Mutations in a minibinder against an archaeal NUDIX hydrolase

A methionine on an exposed strand marks the middle of the binding site on this target, a NUDIX hydrolase from a Methanomicrobiales archaeon. All structures and binding effects described here come from evaluating modelled interfaces, and none is measured.

Target sequence: MIPGEVPMIPAARSRPVEYEARNILASGGYHASRFSGLCSPVNVVGFNTRDLLLVQVRRARKPPGSITEINARFRTDLDSLRKIGGPRYCRKELWLYNLQEGWRSFEVFPGGVMELPEPRTGGRWP

Starting minibinder sequence: QHLWVLNTLVTLPDGRRRRIGFHFDPAEMTPAEIRRVRRNLRRHARLYGADLAELFRQAGIDDE

Folding the sequences together gives this model.
């Protein structure tokens, strides 16, 4: 454990990341809104006639690397998302922004995590 | 306990690199989640021009 490894991010910058994620979902045909709540594991909700998406949005100062590293680094956040109950069609996703790599999206399951191909462009994931 | 783990970079014909990654314990997954993981891996292979059978072998997934 290295003290001070977590970057100090000005409050205004975390909001643009969440708004950008909401806008990406909206451009993909979802009704999307930022989820209001202190320390909520969900930052954006998106839905259409088939899907309900609960999206956790995080910014990584360093490029996050492999799925194994992401699973370990964000374990507490992922577990908090896993605890949220919902209907069977509800999908839980982690959207991770890094300045160098842009957006990466992951589907979150009780048993694991899977990276989704290229960021959503139309909400047409199966 | 047998984990399904894949963490690889695929080089596209134009030289760009794309990640394929997942980390699962299939004992904690439903049959529907297993089907979705397999479907998404097939989608990755198709989009990136990768060998699906090789991806399954690297991940430890039984091929059918």
């Amino acid at each position: 454990m290295i003290p001070g490894e977590v970057p100090m991010i000005p409050a205004a910058r975390s909001r643009p990341v969440e708004y950008e994620a909401r806008n990406i979902l909206a451009s993909g045909g979802y009704h999307a809104s930022r989820f209001s709540g202190l320390c909520s594991p969900v930052n954006v909700v998106g839905f259409n006639t088939r899907d309900l998406l609960l999206v956790q949005v995080r910014r990584a100062r360093k490029p996050p690397g492999s799925i194994t590293e992401i699973n370990a680094r964000f374990r507490t956040d992922l577990d908090s998302l896993r605890k949220i109950g919902g209907p069977r069609y509800c999908r839980k996703e982690l959207w991770l922004y890094n300045l160098q790599e842009g957006w990466r999206s992951f589907e979150v399951f009780p048993g694991g995590v899977m990276e989704l191909p290229e960021p959503r462009t139309g909400g047409r994931w199966p | 306990q047998h984990l399904w783990v894949l963490n690889t970079l695929v080089t596209l014909p134009d030289g760009r690199r794309r990640r394929i990654g997942f980390h699962f314990d299939p004992a904690e997954m439903t049959p529907a989640e297993i089907r979705r993981v397999r479907r998404n891996l097939r989608r990755h292979a198709r989009l990136y021009g990768a060998d699906l059978a090789e991806l399954f072998r690297q991940a430890g997934i039984d091929d059918e």

The binder's second strand pairs with the target through backbone hydrogen bonds from G21, H23 and D25 to target E115, V113 and G111, respectively. Its first helix lies across target F109, M114 and P117. Each mutant is compared with the parent, the best design up to that point.

R19I, in the second strand, is predicted to bind worse than the starting design. The arginine forms a salt bridge with target E101 and rests against R104 and E115, whereas isoleucine makes only a backbone hydrogen bond to R104. Losing these side-chain contacts probably outweighs relief from the like charge of R104.

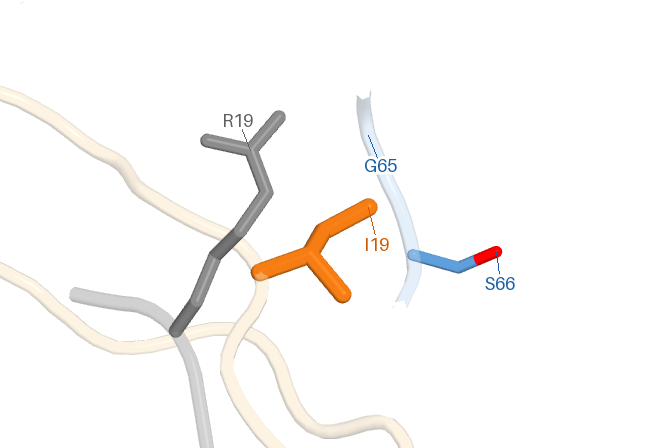
R19I near target G65 and S66, with the old binder laid onto the new pose, the old side chain gray, the new one orange and target residues blue. These views use one predicted model apiece and draw its polar contacts as dashes; the text counts only contacts that most of the models share.

A32P, in the first helix, is predicted to be tolerated. Alanine has no lasting target contact and proline only grazes target R88. The parent stays.

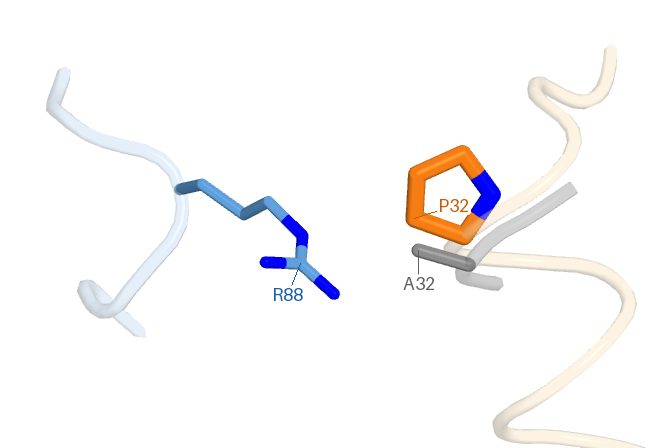
A32P beside target R88.

The second-strand mutant H23I is predicted to bind better and becomes the parent. Both residues lie against target I67 and N71 and keep the backbone hydrogen bond with V113. With the partners unchanged, the gain may reflect a better hydrophobic match to I67 and the preference of a beta-branched residue for strands.

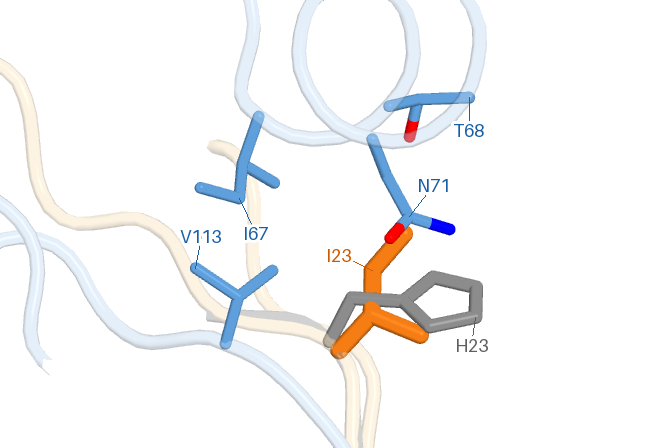
H23I with target I67, T68, N71 and V113.

The double mutation N7H/F22A is predicted to be damaging. In the first strand, N7 rests on target S66, while histidine only brushes I67. In the second, alanine still meets target M114 but offers far less surface than phenylalanine, and binder F24 loses contact with F109 and G112. Weaker packing is a plausible cause, although the two effects cannot be separated.

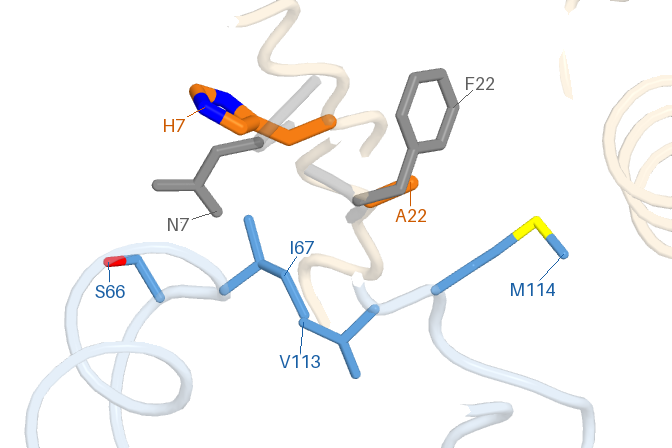
N7H/F22A with target S66, I67, V113 and M114.

L6D is predicted to bind far worse. This first-strand position makes only glancing contact with target I67 before and after, so direct contacts do not explain the drop. A charge in place of leucine may disturb the binder's own hydrophobic packing.

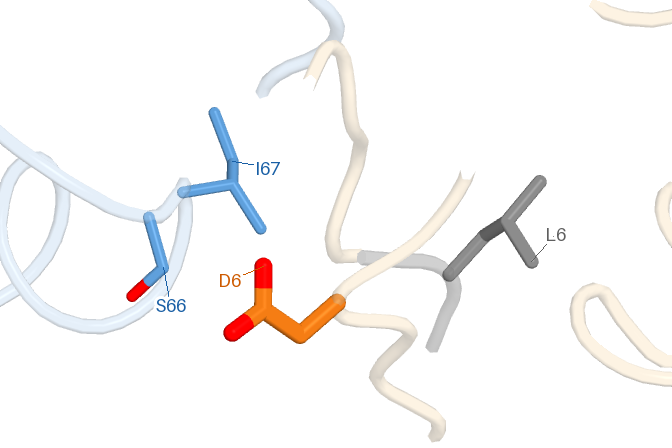
L6D beside target S66 and I67.

For E28R, in the loop after the second strand, predicted binding is essentially unchanged. Glutamate skims target P110 and G111, while arginine hydrogen-bonds to the P110 backbone and leans on G111. A probably exposed bond like this may add little, and the mutation is not kept.

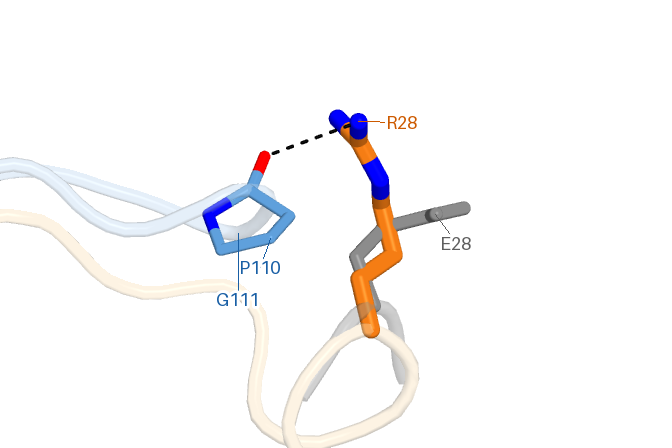
E28R with target P110 and G111.

The helix mutant E33Q/R36Y is predicted to bind about as well as the parent. Glutamine retains the contact with target P110. Tyrosine stays on F109, gives up the contact with R91 and replaces the salt bridge to E107 with a hydrogen bond and packing.

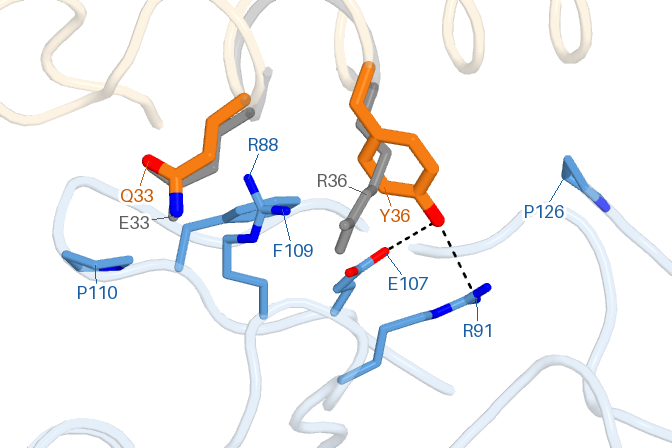
E33Q/R36Y with target R88, R91, E107, F109, P110 and P126.

Further along the helix, H44K is predicted to be tolerated. Lysine preserves the histidine's hydrogen bond to the backbone of target E115 but loses its contact with P117, evidently at little cost.

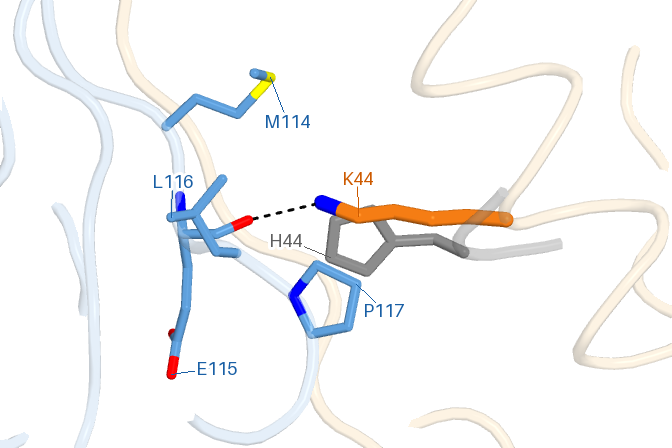
H44K with target M114, E115, L116 and P117.

L12I makes no appreciable difference to predicted binding. Neither side chain at this first-strand position stays in contact with the target.

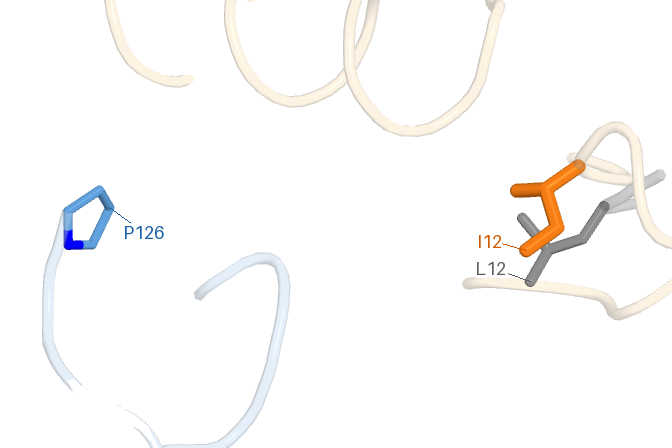
L12I shown with target P126.

On its own, R36Y is predicted to be neutral. Arginine pairs with target E107 and lies against R91 and F109. Tyrosine hydrogen-bonds to R91 and E107 and covers E107, F109 and M114. These added contacts may simply repay the lost salt bridge.

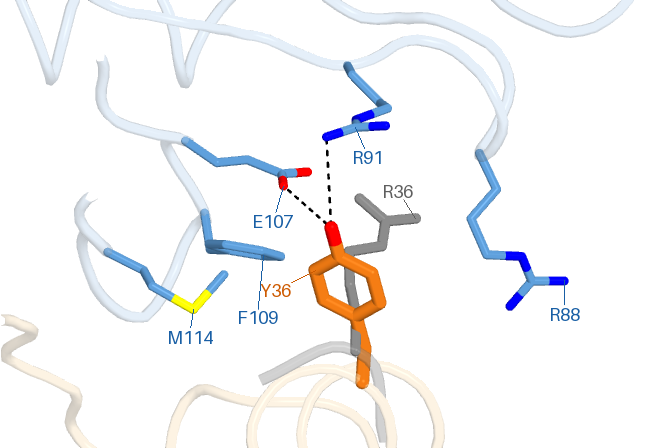
R36Y with target R88, R91, E107, F109 and M114.

L12A/R43Q is also predicted to be tolerated. Position 12 remains clear of the target, and glutamine in the helix gives up only the arginine's faint contact with target P117.

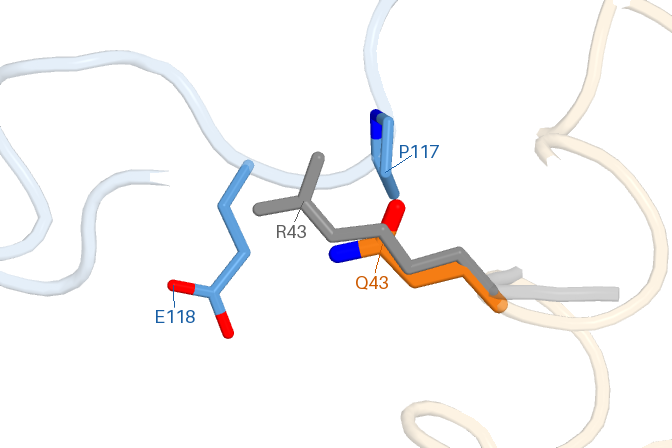
R43Q near target P117 and E118.

The charge reversal R43E leaves predicted binding about level. The side chain exchanges its marginal contact with target P117 for one with P126, and binder V37 loses F109. Positive, neutral and negative residues thus all appear acceptable here.

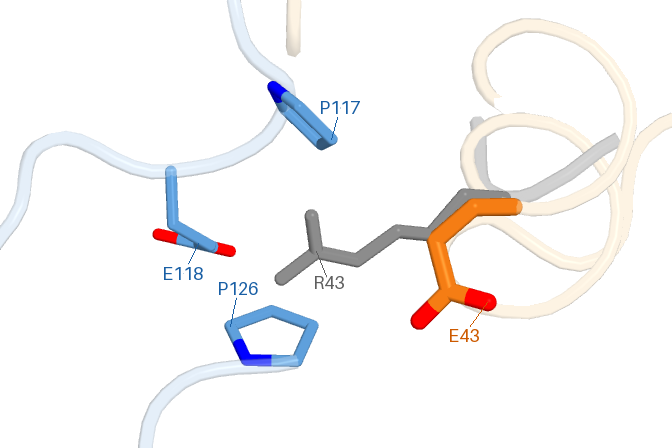
R43E with target P117, E118 and P126.

L41G is predicted to bind much like the parent. This helix leucine only just reaches target M114, and glycine has no persistent contact. New contacts from binder M29 to F109 and G111, and from N40 to the E115 backbone, may compensate. The H23I design remains the parent.

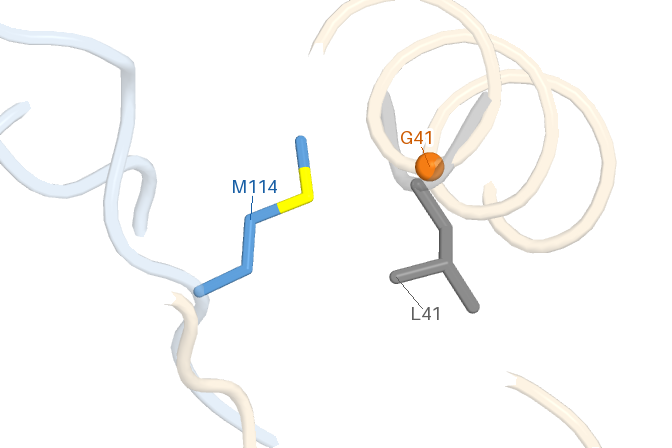
L41G beside target M114.

F22D is predicted to be severely damaging. Phenylalanine lies on target M114, whereas the mutant cannot be placed reliably on the target, so its contacts are unknown. Burying a carboxylate against methionine would be costly, and the result agrees with N7H/F22A in suggesting a need for hydrophobic bulk.

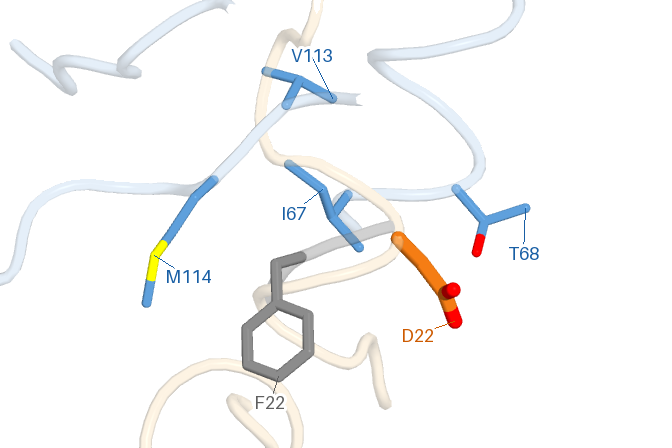
F22D laid onto the earlier design's pose, with target I67, T68, V113 and M114.

Shortening a helix side chain with E33D is predicted to be tolerated. Its contact moves from target P110 to F109, neither of which offers a complementary charge.

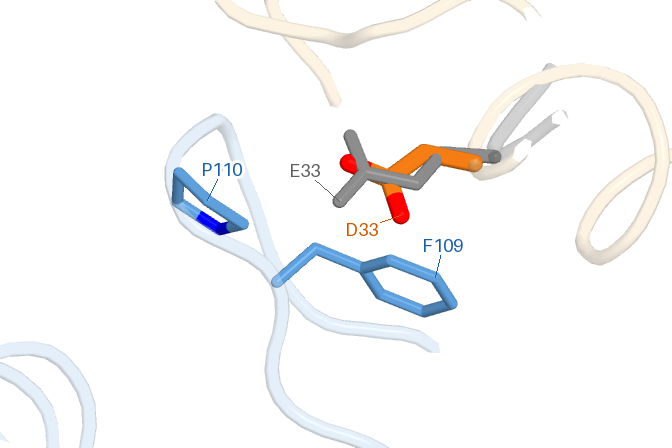
E33D with target F109 and P110.

F24L, in the second strand, is predicted to be advantageous. Leucine keeps the phenylalanine's contacts with target F109, G112 and V113 but no longer reaches M114. Binder M29 gains F109 and H44 gains L116, while R36 loses F109. The smaller hydrophobic residue may let its neighbours settle more closely on the target. H23I/F24L is now the parent.

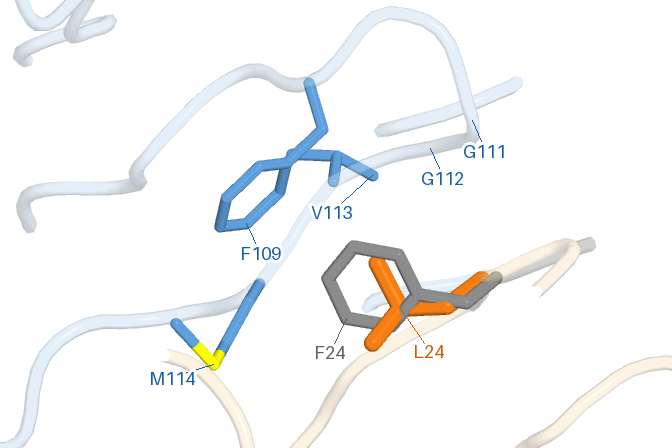
F24L with target F109, G111, G112, V113 and M114.

With N40K, in the helix, predicted binding hardly moves. Asparagine rests on target M114, and lysine adds contact with L116 and a salt bridge to E107. It also approaches the positive R91, and binder L47 loses P117, which may cancel the benefit. The mutation is not retained.

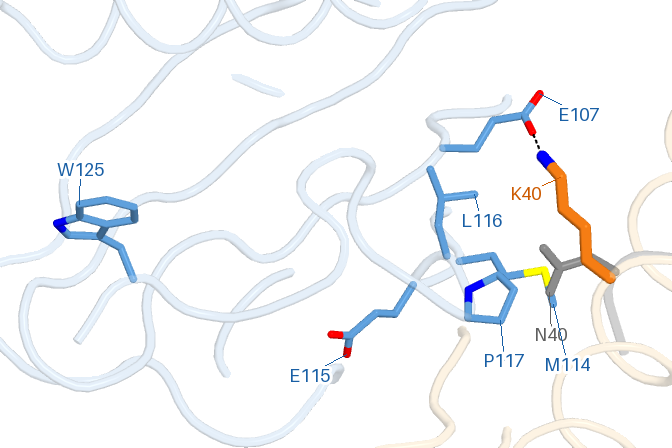
N40K with target E107, M114, E115, L116, P117 and W125.

E28R/N40H is predicted to bind better, and both mutations are carried forward. Arginine replaces the glutamate's light contacts with a hydrogen bond to the backbone of target P110. Histidine keeps the asparagine's contact with M114, extends to L116 and P117, and hydrogen-bonds to E107. Its largely uncharged ring may suit this mixed surface without the repulsion lysine faces from R91. The earlier neutral result for E28R points toward N40H, but that test used a different parent and N40H is never tested alone.

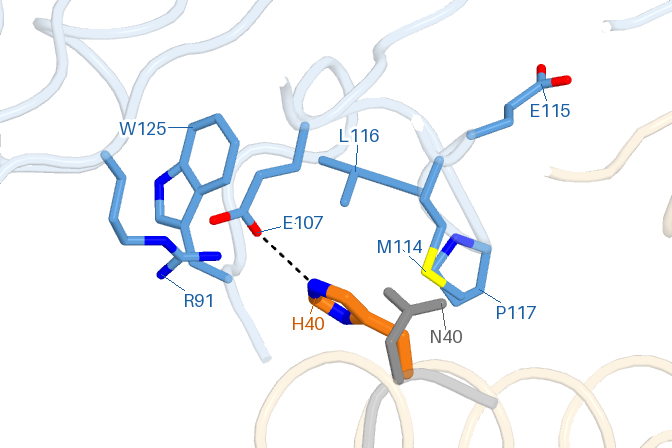
N40H with target R91, E107, M114, E115, L116, P117 and W125.

The best design overall is H23I/F24L/E28R/N40H. It is predicted to bind far better than the starting design, and its interface is modelled with confidence.

Final minibinder sequence: QHLWVLNTLVTLPDGRRRRIGFILDPARMTPAEIRRVRRHLRRHARLYGADLAELFRQAGIDDE

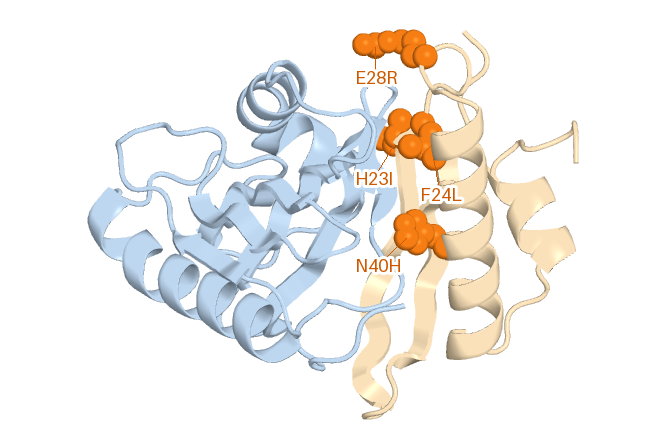
The whole final complex, with the target pale blue, the binder pale orange and side chains that differ from the start as orange spheres.

Against this target, the predictions favor a binder strand whose backbone at positions 21, 23 and 25 pairs with target E115, V113 and G111. Its side chains do best when hydrophobic: phenylalanine at 22 on target M114, isoleucine at 23 against I67 and N71, and leucine rather than phenylalanine at 24 beside F109. Arginine is preferred to isoleucine at 19, near target E101 and R104.

In the binder helix, the favored design has histidine at 40, spanning target E107, M114, L116 and P117, together with arginine at 28 in the preceding loop. Position 36 accepts arginine or tyrosine, both able to bond with E107. Binder positions 12, 32, 33, 41, 43 and 44 tolerate the substitutions tried, and an added salt bridge near R91 brings no net predicted gain. The predictions argue most strongly against aspartate at binder positions 6 and 22, and also against combining alanine at 22 with histidine at 7.